Fitting a helical minibinder to a bacterial DUF3850 protein

Burying a nonpolar surface pays off only if the polar groups around it keep suitable partners. This site on a bacterial DUF3850 domain-containing protein posed that problem: isoleucine, alanine and cysteine side chains lay among tyrosine hydroxyls, a lysine and exposed loop backbone.

Target sequence: MIHALKTEPAYFEASAAGIKGFEVRKNDRPYSPGDYVALNEWNGERYTGKCTLHKIVYILSDPEYCKEGYIILGLEPCAIRTRGEMQEPIPCNRGVPVYER

Starting binder sequence: GEEELEEEVEVIRNIVSNVRRVLLELYRGSKGEDAAAELLEMVRELMEKFKDFLNNPEDEELLDSLLSFIVEVIEKVEEFMREAQQ

The binder had 86 residues in three helices. Its first helix ran past target Tyr47, Gly49 and Cys51 to Ile80, while its third lay against target Ile2, Tyr36 and the loop from Cys78 to Ile80. All structures, and all verdicts on whether binding rose, fell or held, were computed rather than measured. Each step applied several binder mutations together to the best design so far, so individual effects could only be inferred.

In the first step, Arg21Ser + Val22Phe + Leu67Glu was predicted to boost binding. Binder Val22 had packed against target Ile80, and the larger phenylalanine covered Ala79 as well, plausibly burying more of that loop. Position 21 made no lasting contact, and position 67 only grazed the target's N-terminus. As the binder shifted, its Ile74 reached target Leu53 and its Glu78 hydrogen-bonded to the backbone of target Ala79. All three mutations were carried forward.

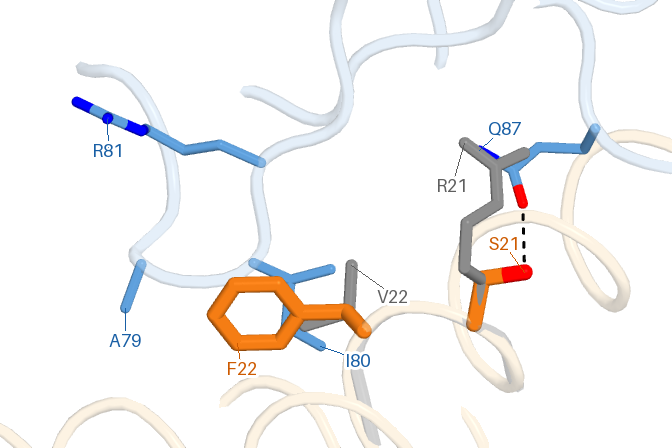
Val22Phe and Arg21Ser near target Ala79, Ile80 and Arg81, with the old binder laid onto the new pose, old side chains in gray, new ones in orange and target residues in blue. Throughout, dashed lines are the polar contacts of just the one model drawn; the discussion ignores those that don't recur across predictions.

Val77Ile + Glu78Tyr was strongly disfavored by the calculation and was dropped. Binder Val77 had rested on target Ile80, and Glu78 had both packed against Ala79 and bonded to its backbone. The variant had no reliable pose, so its contacts were unknown. Extra bulk beside the loop or loss of the carboxylate could have been responsible.

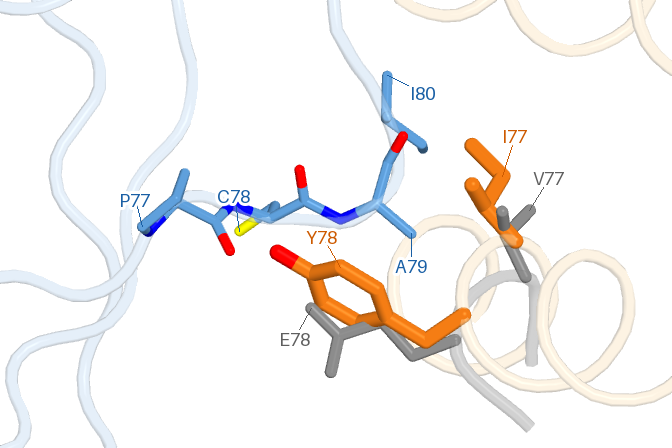
Val77Ile and Glu78Tyr, overlaid on the earlier pose, beside target Cys78, Ala79 and Ile80.

With Asn14Ile + Met47Arg, predicted binding improved greatly, giving a new best design so far. Binder Asn14 had touched target Gly49, whereas isoleucine lay against both Gly49 and Tyr47 in an adjusted pose. A branched hydrocarbon can cover a glycine and an aromatic ring without the cost of stripping water from an amide. That made position 14 the likelier contributor, since neither side chain at binder position 47 had a steady contact at this stage.

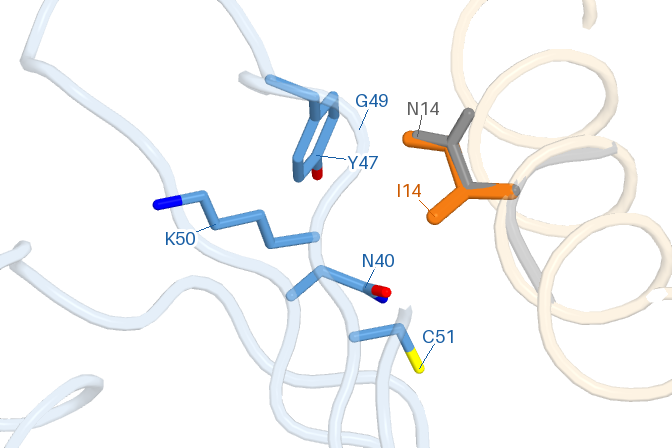
Asn14Ile near target Tyr47, Gly49 and Cys51, with the old binder laid onto the new pose.

The next step, Glu75Ile + Glu78Phe, was expected to reduce affinity sharply and was not kept. Binder Glu75 had hydrogen-bonded to target Tyr36, and Glu78 to the Ala79 backbone. No dependable pose emerged, but neither replacement side chain could make such a bond, suggesting that this edge of the site needed polar partners.

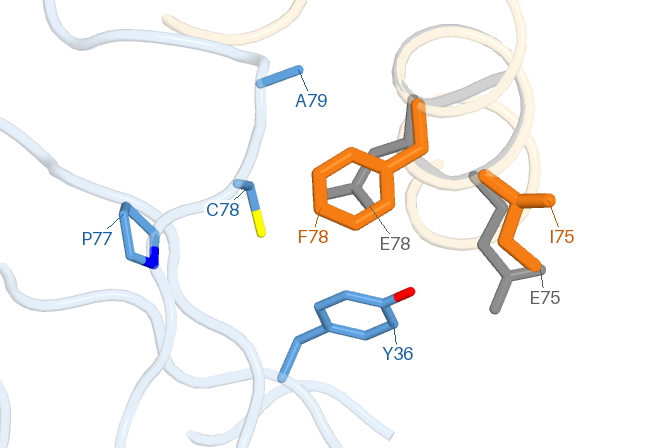
Glu75Ile and Glu78Phe, overlaid on the earlier pose, beside target Tyr36 and Ala79.

Ile14Val + Phe22Ile was computed to be highly unfavorable and was discarded. Binder Ile14 had covered target Tyr47 and Gly49, while Phe22 by now spanned Ala79, Ile80 and Arg81. Both replacements remained hydrophobic but were smaller, so they may have left gaps at two places at once. The pose was too uncertain to confirm this.

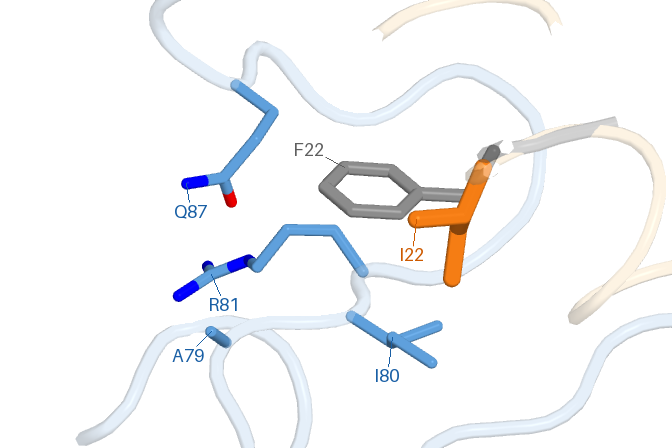
Phe22Ile, overlaid on the earlier pose, near target Ala79, Ile80 and Arg81.

Gly32His + Glu78Leu lowered predicted binding by a large margin and was set aside. Binder position 32, in a loop, had no steady contact either way. Leu78 still packed against target Ala79 but could not bond to its backbone. The binder also moved, and its Glu67 lost the packing on target Met1 and the backbone bond to Ile2 that it had by then acquired. Every replacement of Glu78 had accompanied a steep decline, pointing to its carboxylate, although none was tested alone.

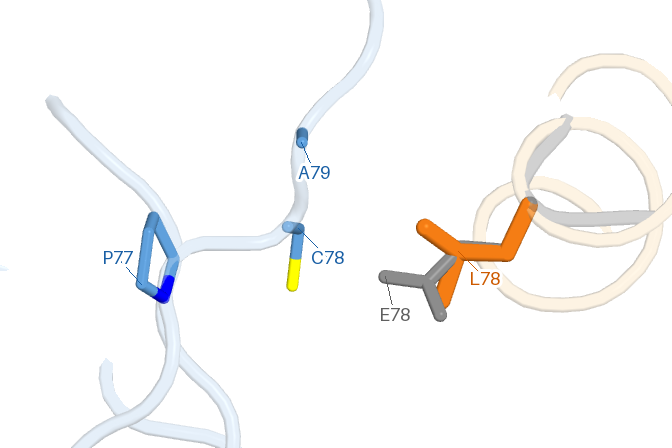
Glu78Leu beside target Pro77, Cys78 and Ala79.

After Leu26Tyr + Ala84Val, predicted binding was essentially unchanged, and the pair was not adopted. Neither original residue had held a target contact. Binder Tyr26 only brushed target Tyr99, and Val84 found no partner. A shift brought binder Asn18 against target Thr82 but took Phe22 off Ala79, perhaps an even trade.

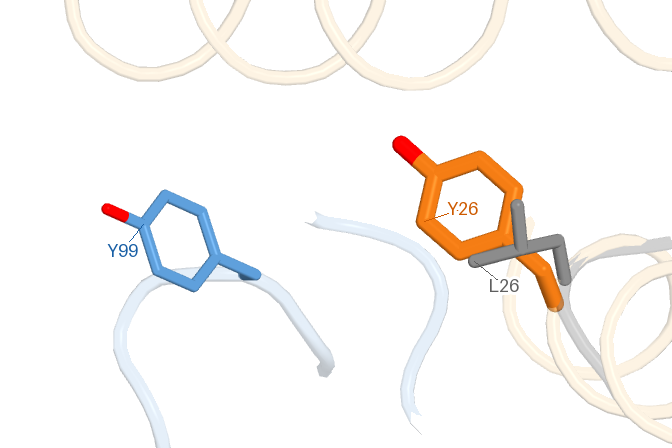
Leu26Tyr near target Tyr99, with the old binder laid onto the new pose.

Ile14Glu + Ile15Leu + Gly29Arg was predicted to diminish binding severely and was rejected. Binder Ile14 had lain on target Tyr47 and Gly49, Ile15 had packed against Ala38, and Gly29 had made no regular contact. The variant could not be placed with confidence. Putting a charge against a largely nonpolar patch was a likely cost, though the other mutations may have added to it.

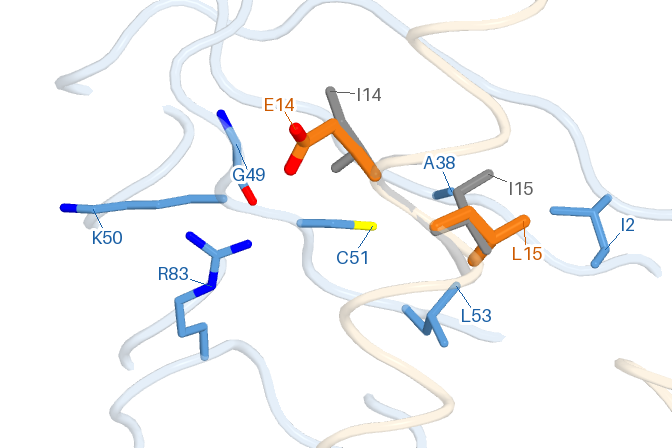
Ile14Glu and Ile15Leu, overlaid on the earlier pose, near target Ala38, Gly49 and Cys51.

The calculation disfavored Val19Leu + Gln86Tyr, so the best design so far stood. Binder position 19 exchanged target Ile80 for Leu53, while position 86 had no steady contact in either form. In the altered pose, binder Glu67 lost target Met1 and Ile2, and Glu75 lost its bond to Tyr36. The longer leucine may have nudged the third helix away from these partners.

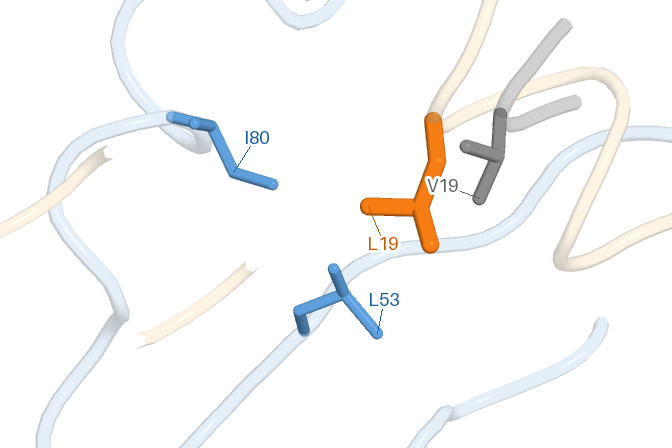
Val19Leu with target Leu53 and Ile80.

Glu7Leu + Phe22Ile + Arg82Lys was expected to reduce affinity greatly and was also left behind. Binder Glu7 had formed a salt bridge with target Lys6 and a hydrogen bond with Tyr47, neither possible for leucine. Phe22 again gave way to a smaller side chain, and Arg82 had had no steady partner. With no trustworthy pose, the first two mutations were suspects on chemical grounds only.

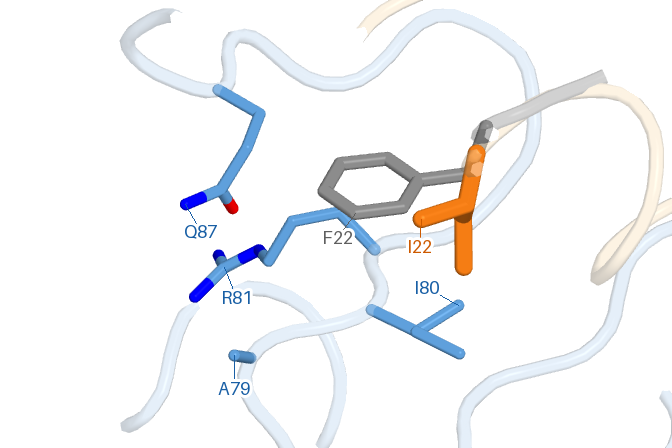
Phe22Ile, overlaid on the earlier pose, beside target Ala79, Ile80 and Arg81.

Asn18Gln + Ala84Met was computed to be about neutral and was not retained. Binder Asn18 had bonded to the backbone of target Gly49 and packed on Cys51. In a shifted pose, the longer glutamine only skimmed Cys51, Ile80 and Thr82, and position 84 still had no contact. The contacts did not explain why losing a hydrogen bond cost so little.

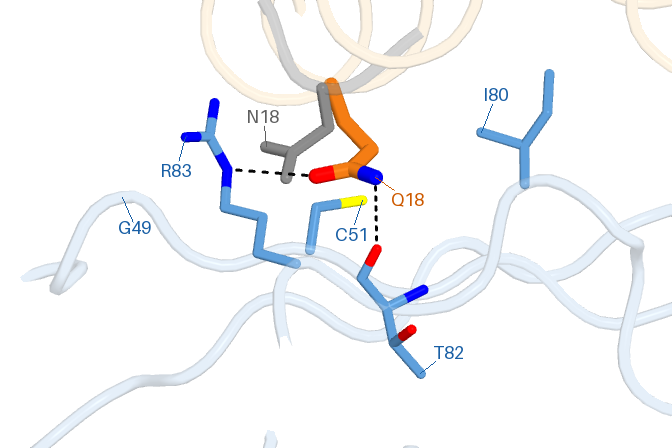
Asn18Gln among target Gly49, Cys51, Ile80 and Thr82.

For Ile14Leu + Glu67His, the calculation was strongly unfavorable, and the variant was dropped. Binder Leu14 kept target Tyr47 and Gly49 and even added Asn40. His67, however, scarcely reached target Ile2, where glutamate had bonded to the backbone and packed on both Met1 and Ile2. That loss was the more visible explanation, though leucine's different branching may have contributed to the accompanying shift.

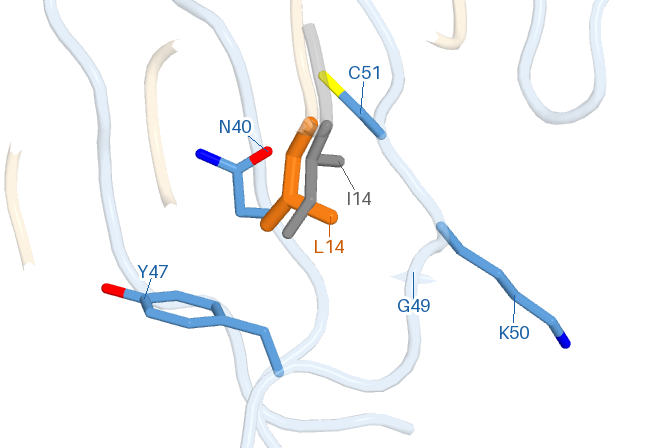
Ile14Leu near target Asn40, Tyr47 and Gly49.

Glu25Arg + Val71Ile was expected to enhance affinity and became the best design so far. Binder Glu25 had lacked a steady partner, but arginine packed against target Ile90, a role suited to its long aliphatic stem. Ile71, one carbon larger than valine, kept target Ile2 and Tyr36 and added Met1. As the pose adjusted, binder Val19 left target Ile80, Asn18 gained Thr82, and Tyr27 settled against Arg94 and Pro97. The benefit may have come partly from this broader hold on the target's C-terminal loop.

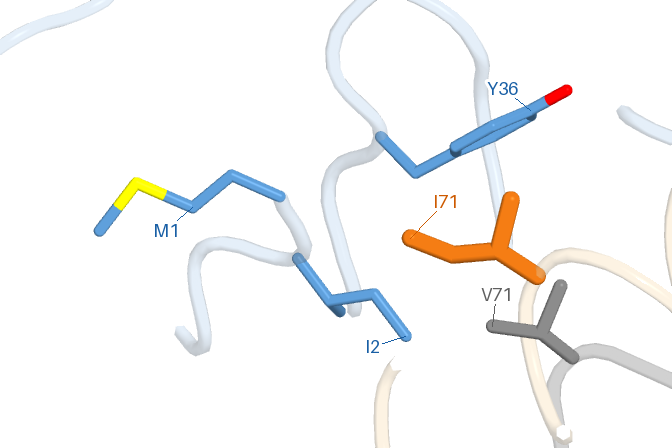
Val71Ile with target Met1, Ile2 and Tyr36.

Val11Ala + Glu33Pro left predicted binding about the same and was not carried forward. Binder position 11 traded packing on target Tyr47 for a backbone hydrogen bond to Asn40, and position 33 lost a faint touch on Arg94. With the binder repositioned, its Ile14 gained target Asn40, Val19 regained Ile80, and Arg25 bonded to the Glu88 backbone. These gains apparently offset binder Tyr27 leaving target Arg94 and Pro97, and Arg28 losing its backbone bond to Asn93.

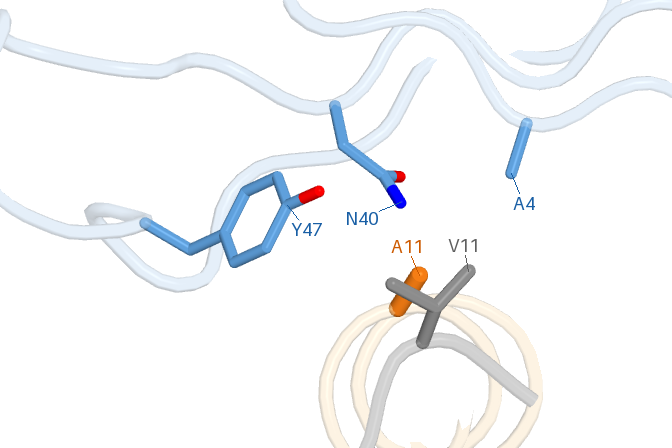
Val11Ala near target Ala4, Asn40 and Tyr47.

Predicted binding was reduced by Phe22His + Leu40Phe, which was discarded. Binder His22 bonded to the backbone of target Ile80 and still packed on Ile80 and Arg81, but lost Ala79 and Ile90. Leu40 had rested on target Pro97 and Tyr99, whereas phenylalanine found no stable contact. The pose shifted, and binder Tyr27 and Arg28 also lost contacts with the C-terminal loop. The new hydrogen bond seemingly could not repay these losses.

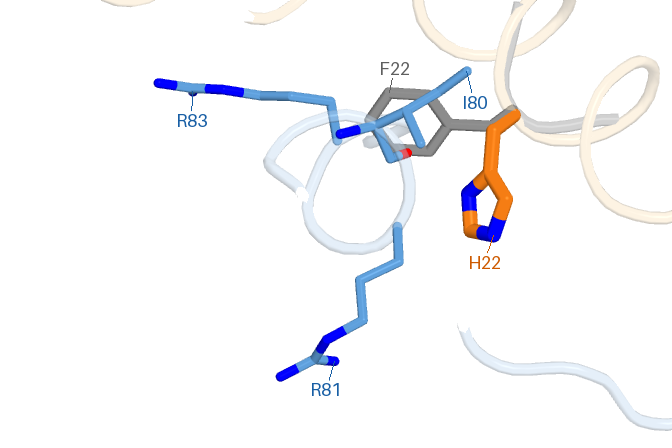
Phe22His near target Ile80, Arg81 and Arg83, with the old binder laid onto the new pose.

Phe22Met + Arg28Glu made no clear difference to predicted binding, so the best design so far was retained. Binder Met22 kept target Ile80 and Arg81 and reached Leu53 instead of Ala79 and Ile90, while Leu23 gained Ile80. Arg28 had packed on target Val96 and made backbone bonds to Asn93 and Arg94, all absent with glutamate. Binder Asn18, Tyr27 and Gly29 lost contacts too. New packing around the flexible, nonpolar methionine may have compensated.

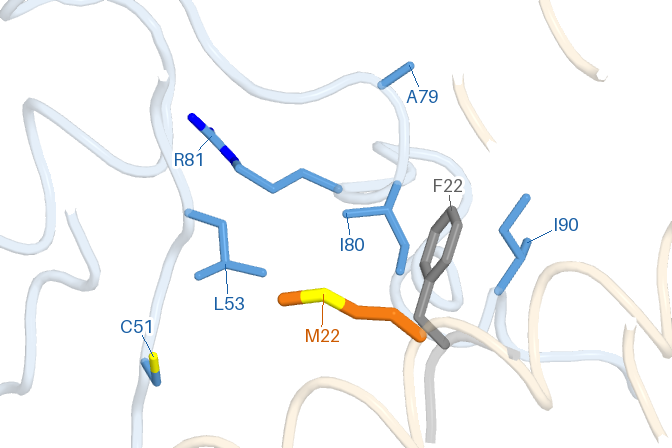
Phe22Met among target Leu53, Ala79, Ile80, Arg81 and Ile90.

Glu7Tyr + Arg28Leu was computed to be unfavorable and was not kept. Binder Tyr7 only grazed target Tyr47, giving up both glutamate's hydrogen bond there and its salt bridge to Lys6. Leu28 held none of arginine's contacts, and binder Tyr27 and Gly29 loosened from the C-terminal loop. Since similar loop losses had been tolerated in the previous step, the loss of Glu7 was the likelier cause.

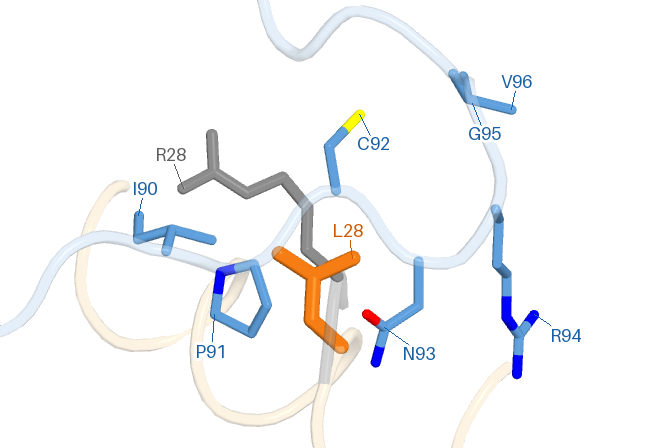
Arg28Leu beside the target loop from Ile90 to Val96.

The best design overall carried Asn14Ile + Arg21Ser + Val22Phe + Glu25Arg + Met47Arg + Leu67Glu + Val71Ile. Its predicted binding was far better than that of the starting design, and its interface was modelled with confidence.

Final binder sequence: GEEELEEEVEVIRIIVSNVRSFLLRLYRGSKGEDAAAELLEMVRELREKFKDFLNNPEDEELLDSLESFIIEVIEKVEEFMREAQQ

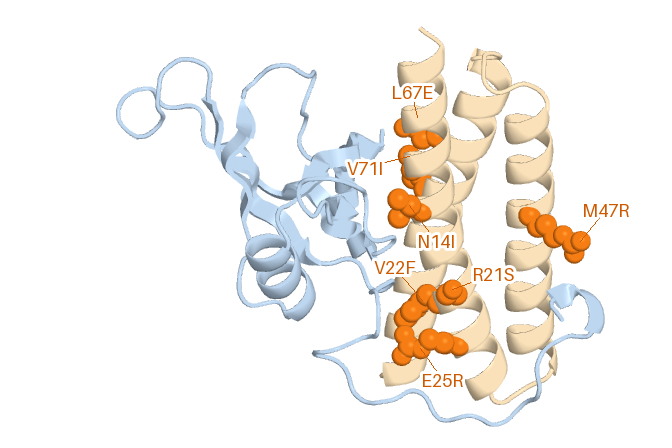
The whole final complex, with the target in pale blue, the binder in pale orange and side chains that differ from the start as orange spheres.

For this target, the predictions favored closely fitted nonpolar side chains at the center of the interface. On the binder, that meant isoleucine at 14 over target Tyr47 and Gly49, phenylalanine or perhaps methionine at 22 against Ile80, and isoleucine at 71 against Met1, Ile2 and Tyr36. Binder Ile15, Ile70, Ile74 and Val77 completed this surface.

Around it, the predictions favored binder glutamates: Glu7 for target Lys6 and Tyr47, Glu67 for the Ile2 backbone, Glu75 for Tyr36, and Glu78 beside Ala79, although its earlier hydrogen bond was absent from the final model. The target's C-terminal stretch offered further support, with binder Arg25 on Ile90, Tyr27 and Leu40 on Pro97, Arg47 bonded to the Tyr99 backbone, and Arg20 paired with Glu100.

The calculations argued against replacing those glutamates with hydrophobic or aromatic residues, departing from isoleucine at binder position 14, lengthening Val19, or putting isoleucine or histidine at 22. Each of these lessons came from combined mutations, so the recurring patterns at positions 14 and 78 deserve the most weight.